The target is a DNA methyltransferase from a Chloroflexota bacterium, possibly just one domain of it.

Target sequence: MVVRRRTRTGTAAASRGSAPEILGCIRTIPRGCVMSYGDIAACAGAASPRQVGSLLAGTDHAVPWHRVVHADGSLAAPDHERQRQMLMAEGVRFRGSRVDMASCRHRPSSDG

Starting nanobody, numbered sequentially along the chain: EVQLVESGGGLVQAGGSLRLSCVASGITVSTSALAWYRQPPGNERDWVATIYRRSLFYADSVKGRFTVSRDNAKNTLYLQMNSLEPEDTATYYCWDVLRDIWGQGTLVTVSS

The predicted pose of the binder on its target:
Amino acid sequence: MVVRRRTRTGTAAASRGSAPEILGCIRTIPRGCVMSYGDIAACAGAASPRQVGSLLAGTDHAVPWHRVVHADGSLAAPDHERQRQMLMAEGVRFRGSRVDMASCRHRPSSDG
Amino acid sequence: EVQLVESGGGLVQAGGSLRLSCVASGITVSTSALAWYRQPPGNERDWVATIYRRSLFYADSVKGRFTVSRDNAKNTLYLQMNSLEPEDTATYYCWDVLRDIWGQGTLVTVSS
Repeated sequence: MVVRRRTRTGTAAASRGSAPEILGCIRTIPRGCVMSYGDIAACAGAASPRQVGSLLAGTDHAVPWHRVVHADGSLAAPDHERQRQMLMAEGVRFRGSRVDMASCRHRPSSDG
Repeated sequence: EVQLVESGGGLVQAGGSLRLSCVASGITVSTSALAWYRQPPGNERDWVATIYRRSLFYADSVKGRFTVSRDNAKNTLYLQMNSLEPEDTATYYCWDVLRDIWGQGTLVTVSS
């Protein structure tokens, strides 16, 4: 019995937890909003926030990576100051060195 | 070729309702990341709502009044707009987030 399908990548949208799904979720974050690594993992079906972080570290795609922060609002990108300035230009508020997550965290509606 | 065509805009009284449609071709709506944006006269384009897989996201200004849905058989994205206010006056666009493709827009005018 042969159960392999030749065109799995060509006939379906990106699978849960795949790189396209994670990057797609990040692309949906609007200007002035942020998501945590855990928020993205939940949205895209990734196994863990670490999977999201590993993908962003190893990828040079045109996605709004600056809108991805730690759950406590701390910045994750290697160049924290650049990330901070990009977020401030979008109207994201900071409490000290951390994003004010309560004011800008992008979360799904509960009825979804 | 991917195309998105919005319709259903028009003139409506404050407090009224309107349903916008975005008919897609070249993509499958049920597996796409799609968003509604709006551009008020003389202003920049603002995010309204996003549907991605089973996750629904809404801007605070429209939560509880607007609902995004999909009709997979018609390959169509909808925006149900209730309790409309004059501040909702804008050209409404649907956007394929992953492919960076915009529709031509549909004008909604809400009179007081």

All structures and binding effects described here are computed predictions, not measurements.

## Positions 33 and 97

What does changing the binder's alanine 33 to threonine and valine 97 to glutamine do to binding? It greatly weakens predicted binding, so the starting design remains the template.

In the template, Ala33 in CDR1 grazes the target's Thr28, while Val97 in CDR3 rests against Arg27 and Thr28. The mutant cannot be placed reliably on the target. Larger, more polar side chains may fit this helix poorly, but neither change is tested alone.

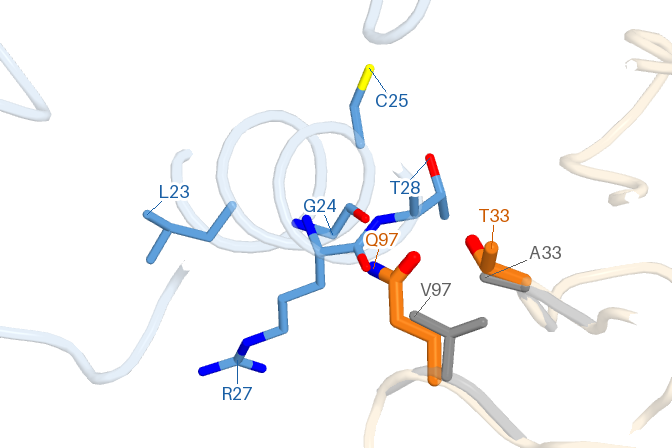
Alanine 33 to threonine and valine 97 to glutamine, overlaid on the template's pose near the target's Arg27 and Thr28, with old side chains gray, new ones orange and target residues blue. Each close-up shows one of several predicted models, with close polar atoms joined by dashes; the text counts only contacts that most of the models share.

## Positions 52 and 56

What is the expected outcome of changing tyrosine 52 to asparagine and leucine 56 to aspartate? Probably much poorer binding, and both are dropped.

In CDR2, Tyr52 hydrogen-bonds to the target's Glu21, including its backbone, and lies against Gly24, Cys25 and Cys43. The binder's Leu56 shares a backbone hydrogen bond with the target's Ser109. No dependable pose emerges. Asparagine may be too small to replace the ring, though the new negative charge could also matter.

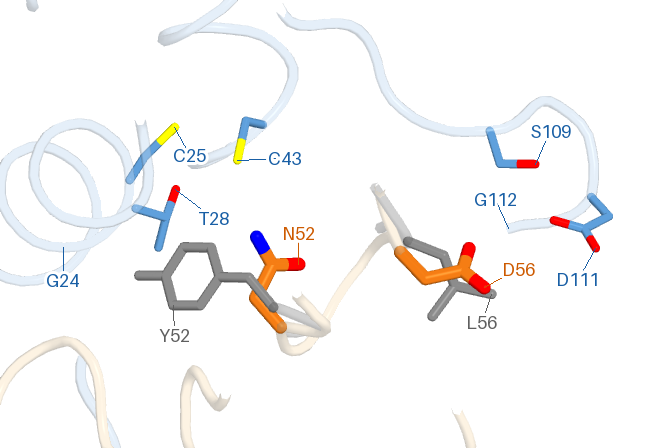
Tyrosine 52 to asparagine and leucine 56 to aspartate, overlaid near the target's Cys25, Cys43 and Ser109.

## Position 53

Would changing arginine 53 to serine hurt how this binder sticks? Yes, it is predicted to hurt badly, so arginine stays.

Arg53 in CDR2 leans on the target's Glu21 and forms a salt bridge with it, despite the nearby positive charge of Arg16. Serine is short and neutral, and the mutant's placement is uncertain. The bridge seems to be worth more than any repulsion costs.

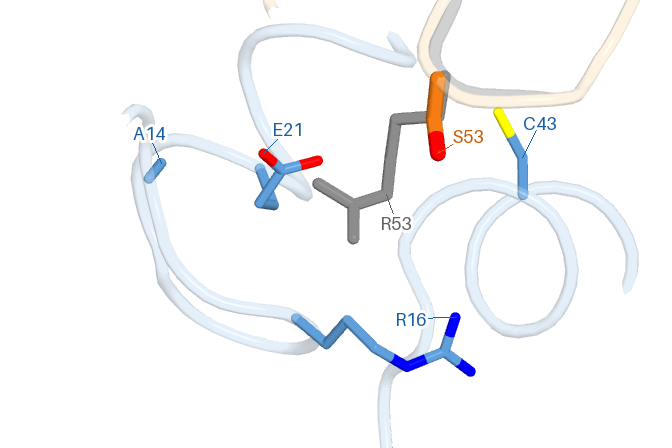
Arginine 53 to serine, overlaid near the target's Arg16 and Glu21.

## Position 57

Does changing phenylalanine 57 to leucine tend to improve or spoil binding? The prediction is that it spoils it severely, and the template stands.

Phe57 in CDR2 lies along a target loop, touching His106, Arg107 and Pro108. With leucine, no convincing complex forms in the model. Being hydrophobic is apparently not enough, and this loop may need a flat ring.

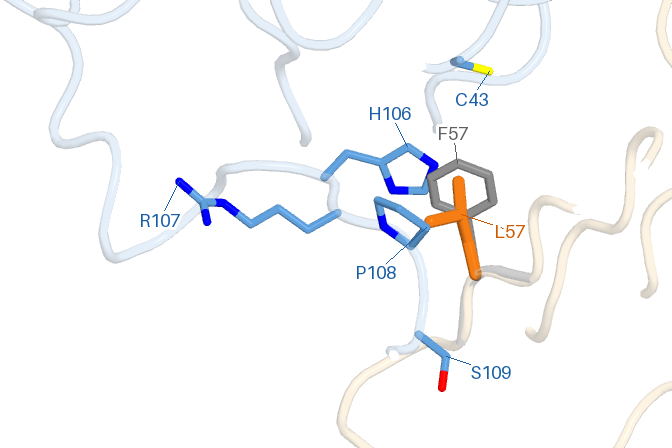
Phenylalanine 57 to leucine, overlaid near the target's His106, Arg107 and Pro108.

## Positions 52 and 57

Good or bad for binding: tyrosine 52 to isoleucine with phenylalanine 57 to tryptophan? Very bad, by the prediction, and neither is kept.

Isoleucine removes the ring facing the target's Cys25 and Cys43, along with the hydroxyl available to Glu21. Tryptophan enlarges the ring facing the His106 loop. With no trustworthy pose, the two effects cannot be separated.

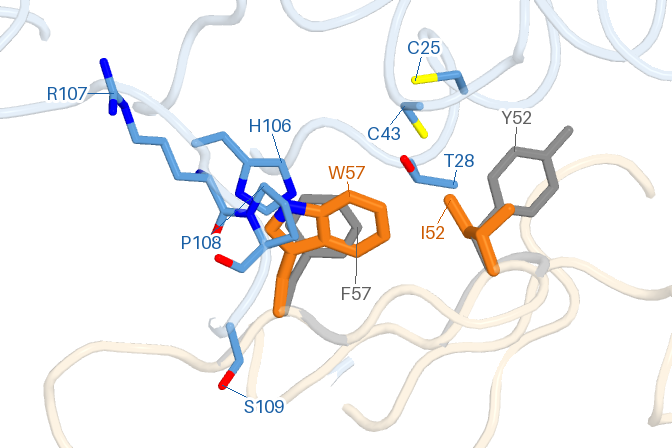
Tyrosine 52 to isoleucine and phenylalanine 57 to tryptophan, overlaid near the target's Cys25, Cys43 and His106 to Ser109.

## Positions 52 and 57 again

What is the predicted effect of tyrosine 52 to leucine with phenylalanine 57 to tryptophan? Negative, and strongly so. The template is unchanged.

Leucine branches farther from the backbone than isoleucine, but likewise offers the target's Glu21 no side-chain hydrogen bond. The pose is again unreliable. Since both mutants carry Trp57, they say little about position 52 alone.

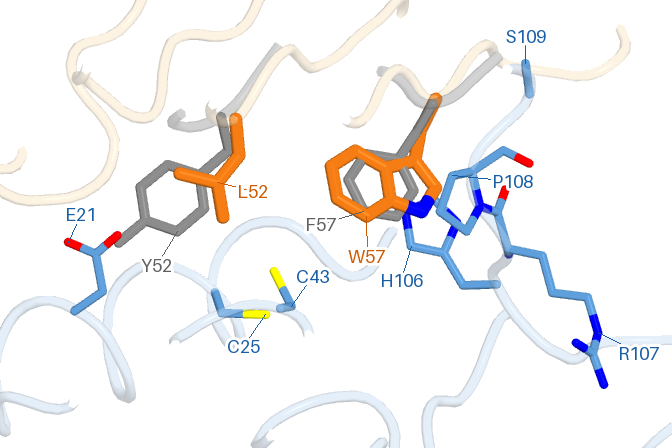
Tyrosine 52 to leucine and phenylalanine 57 to tryptophan, near the target's Glu21, Cys43 and Pro108.

## Another pair at 52 and 57

What does changing tyrosine 52 to glutamate and phenylalanine 57 to isoleucine do to binding? It sharply weakens predicted binding, and both are discarded.

Both rings disappear, and the mutant finds no settled position. Glutamate would put a negative charge near the target's Glu21, while isoleucine would probably cover less of the His106 loop. Either could be responsible.

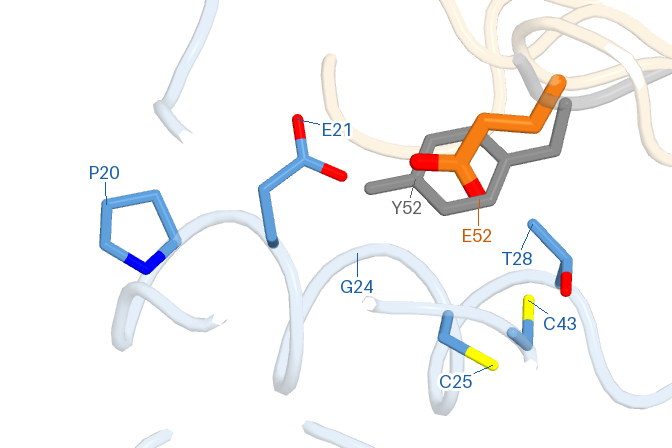
Tyrosine 52 to glutamate, overlaid near the target's Glu21, Gly24, Cys25 and Cys43.

## Positions 55 and 58

What is the expected outcome of changing serine 55 to phenylalanine and tyrosine 58 to phenylalanine? Probably improved binding, and this mutant becomes the template.

Both positions are in CDR2. Ser55 only brushes the target's Pro108, whereas Phe55 settles against both Pro108 and Cys43, linking a loop to a helix. Phe58 touches the target's Ser109 just as tyrosine does. The added nonpolar contact at 55 is a plausible explanation, but the changes come together, so neither can take the credit.

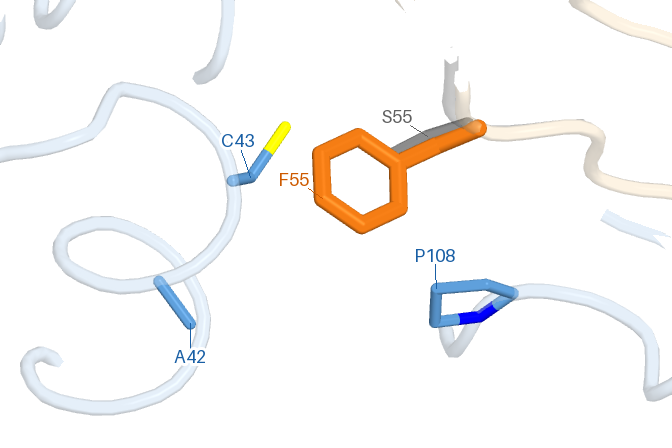
Serine 55 to phenylalanine, near the target's Ala42, Cys43 and Pro108.

## Positions 58 and 98

Would changing phenylalanine 58 back to tyrosine and leucine 98 to phenylalanine hurt binding? Yes, it is predicted to hurt, so Phe58 and Leu98 stay.

Either ring at 58 meets the target's Ser109, and either side chain at 98, in CDR3, meets Gly24. These unchanged contacts do not explain the decline.

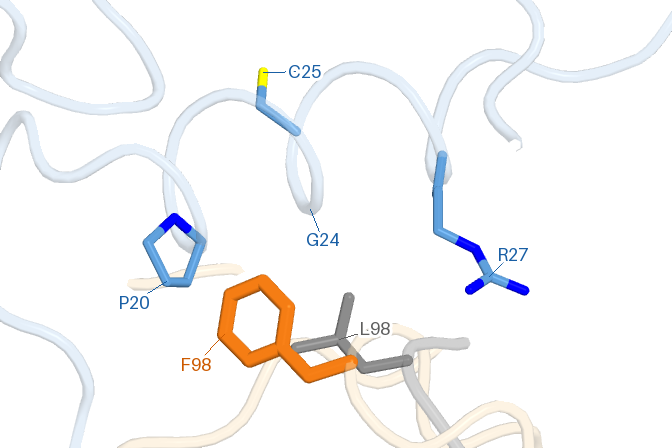
Leucine 98 to phenylalanine, near the target's Gly24 and Arg27.

## Position 56

Does changing leucine 56 to arginine tend to improve or spoil binding? In this template it is predicted to spoil it badly, and leucine stays.

Arg56 keeps the backbone hydrogen bond to the target's Ser109 but loses the contact leucine makes with Gly112. Elsewhere, the binder's Tyr52 gains a hydrogen bond to Glu21 and leaves Gly24, while Arg53 comes against the target's Arg16. These mixed shifts give no clear reason for so large a drop.

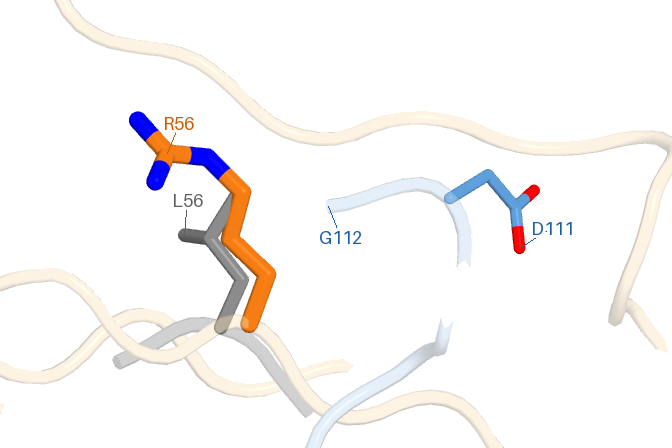
Leucine 56 to arginine, near the target's Asp111 and Gly112.

## Position 58

Good or bad for binding: phenylalanine 58 to valine? Bad, according to the model, so the ring is retained.

Valine scarcely reaches the target's Ser109, which phenylalanine contacts fully. The binder's Phe57 picks up Met35, but Tyr52 loses Gly24. Position 58 seems to need a side chain long enough to meet the loop.

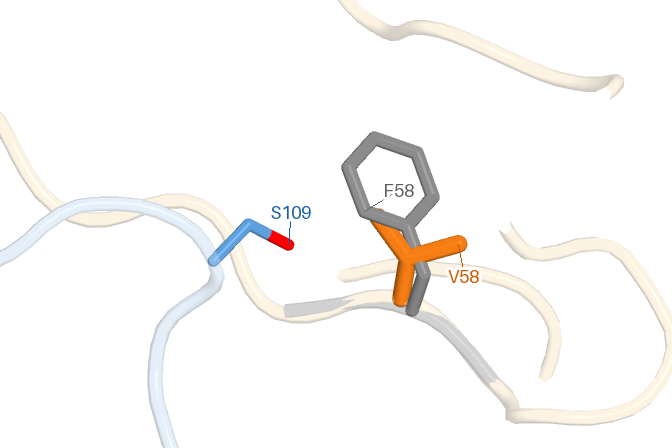
Phenylalanine 58 to valine beside the target's Ser109, with the old binder overlaid on the new pose.

## Position 57 again

What is the predicted effect of phenylalanine 57 to tryptophan alone? Negative, by a wide margin. Phenylalanine stays.

Trp57 still touches the target's His106, Arg107 and Pro108, and also reaches Cys43. However, the binder's Tyr52 loses its hydrogen bond to the Glu21 backbone. The larger ring may disturb how CDR2 sits, so extra contact need not mean a better fit.

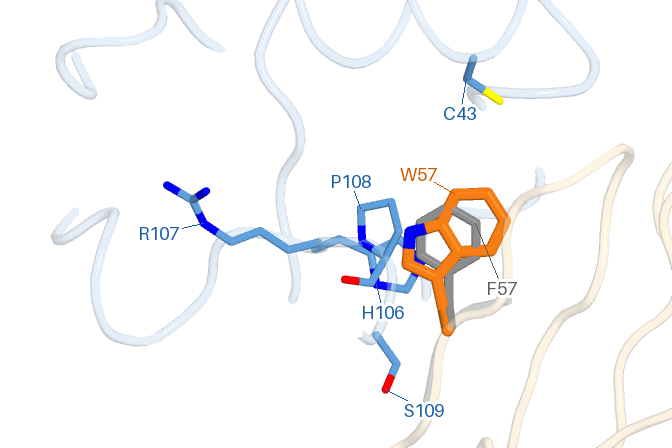
Phenylalanine 57 to tryptophan, near the target's Cys43, His106, Arg107 and Pro108.

## Positions 56 and 57

What does changing leucine 56 to threonine and phenylalanine 57 to histidine do to binding? It weakens predicted binding drastically, and neither carries forward.

The template's pair follows the target's tail, with Phe57 on His106 to Pro108 and Leu56 on Ser109 and Gly112. Both replacements are smaller and more polar, which may suit this stretch poorly, but the pose is too uncertain to show how.

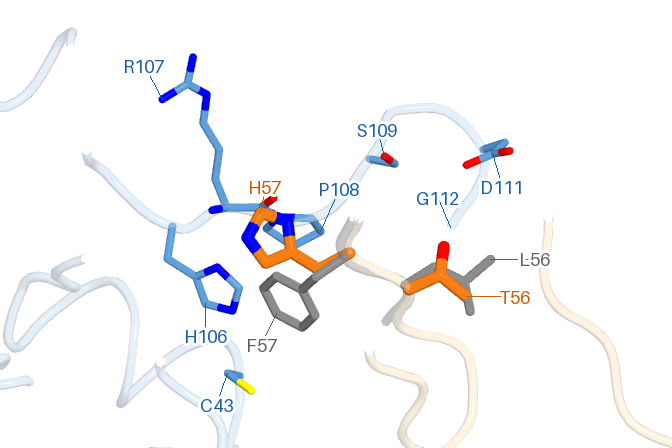
Leucine 56 to threonine and phenylalanine 57 to histidine, overlaid near the target's His106 to Ser109 and Gly112.

## Position 33

What is the expected outcome of changing alanine 33 to proline? Probably improved binding, and Pro33 joins the template.

Like alanine, proline only grazes the target's Thr28. The binder's Tyr52 gains a hydrogen bond to Glu21 and trades Gly24 for Ala44, while Arg53 meets Arg16. Similar shifts accompany the unfavorable arginine 56 mutant, so they are a weak explanation. Proline restricts the backbone and may instead steady CDR1.

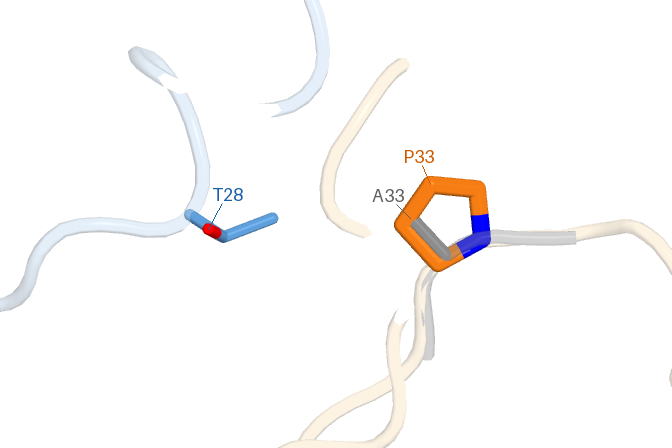
Alanine 33 to proline, beside the target's Thr28.

## Positions 52 and 56 again

Would changing tyrosine 52 to phenylalanine and leucine 56 to arginine hurt binding? No, the pair is predicted to help, and both enter the template.

Phe52 gives up the hydrogen bonds to the target's Glu21 and the contact with Thr28. It now lies against Glu21 and Gly24 while keeping Cys25, Cys43 and Ala44, suggesting that the ring matters more than the hydroxyl. Arg56 again holds the Ser109 backbone and loses Gly112. Arginine alone fares badly in the earlier template, so its effect may depend on Phe52 or Pro33, or Phe52 may outweigh its cost.

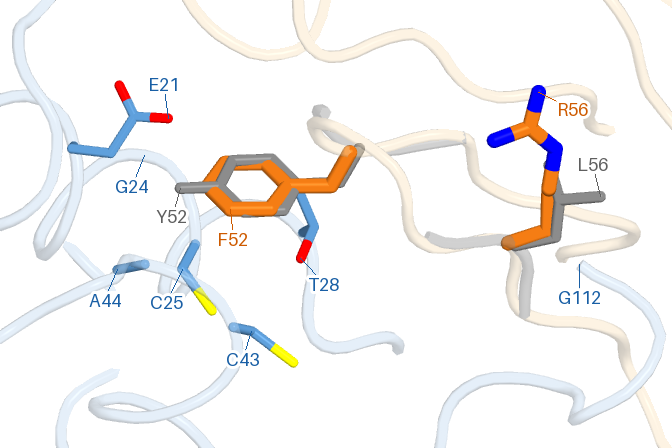
Tyrosine 52 to phenylalanine and leucine 56 to arginine, near the target's Glu21, Gly24, Cys25, Cys43 and Gly112.

## Another change at 57

Does changing phenylalanine 57 to isoleucine tend to improve or spoil binding? It is predicted to spoil it severely, so the template stands.

Without the ring against the target's His106, Arg107 and Pro108, the mutant has no credible pose. As with leucine, a branched side chain seems unable to replace that flat surface.

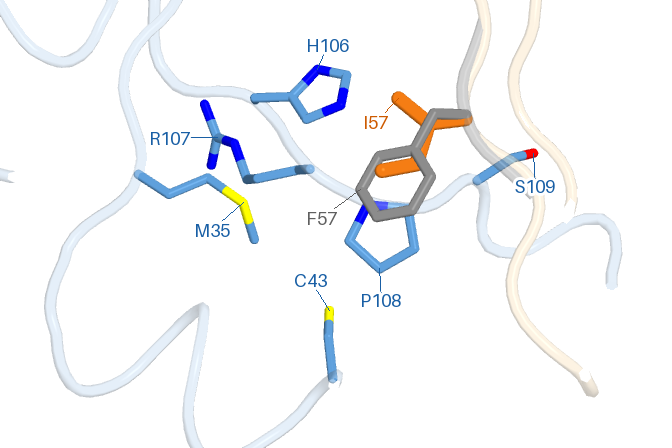
Phenylalanine 57 to isoleucine, overlaid near the target's His106, Arg107 and Pro108.

## What the target wants

The best design carries Pro33, Phe52, Phe55, Arg56 and Phe58. It has a confidently modelled interface and is predicted to bind far better than the start.

Final sequence: EVQLVESGGGLVQAGGSLRLSCVASGITVSTSPLAWYRQPPGNERDWVATIFRRFRFFADSVKGRFTVSRDNAKNTLYLQMNSLEPEDTATYYCWDVLRDIWGQGTLVTVSS

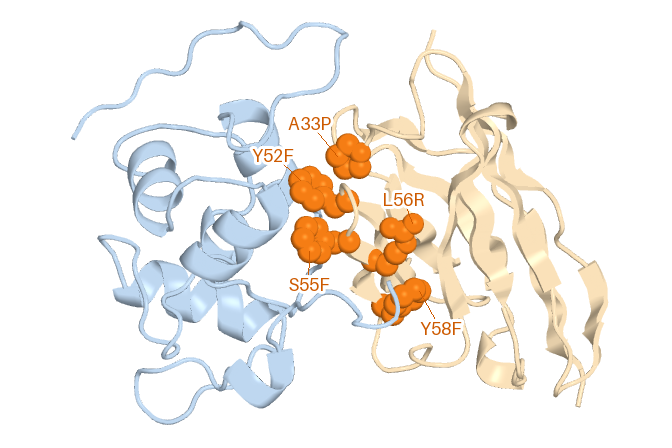
The whole final complex, with the target pale blue, the binder pale orange and side chains that differ from the start as orange spheres.

The predictions favor an interface carried by CDR2. At binder position 52 they favor an aromatic ring against the target's helices around Cys25 and Cys43, with the hydroxyl dispensable. At 53 they favor arginine, which pairs with the target's Glu21. Position 57 is strict: phenylalanine on the His106 to Pro108 loop beats every smaller or larger replacement tried.

Phenylalanines at 55 and 58 are favored as a pair, the first spanning the target's Cys43 and Pro108 and the second reaching Ser109. Position 56 bonds to Ser109 through its backbone, and its side chain must be judged in context. Proline is favored at 33. The binder's Thr31, Trp47, Thr50 and Val97 supply further contacts, but none is tested alone.

The predictions argue against removing the rings at 52, 57 or 58, enlarging the one at 57, giving up the salt bridge at 53, or placing larger polar side chains at 33 and 97 together.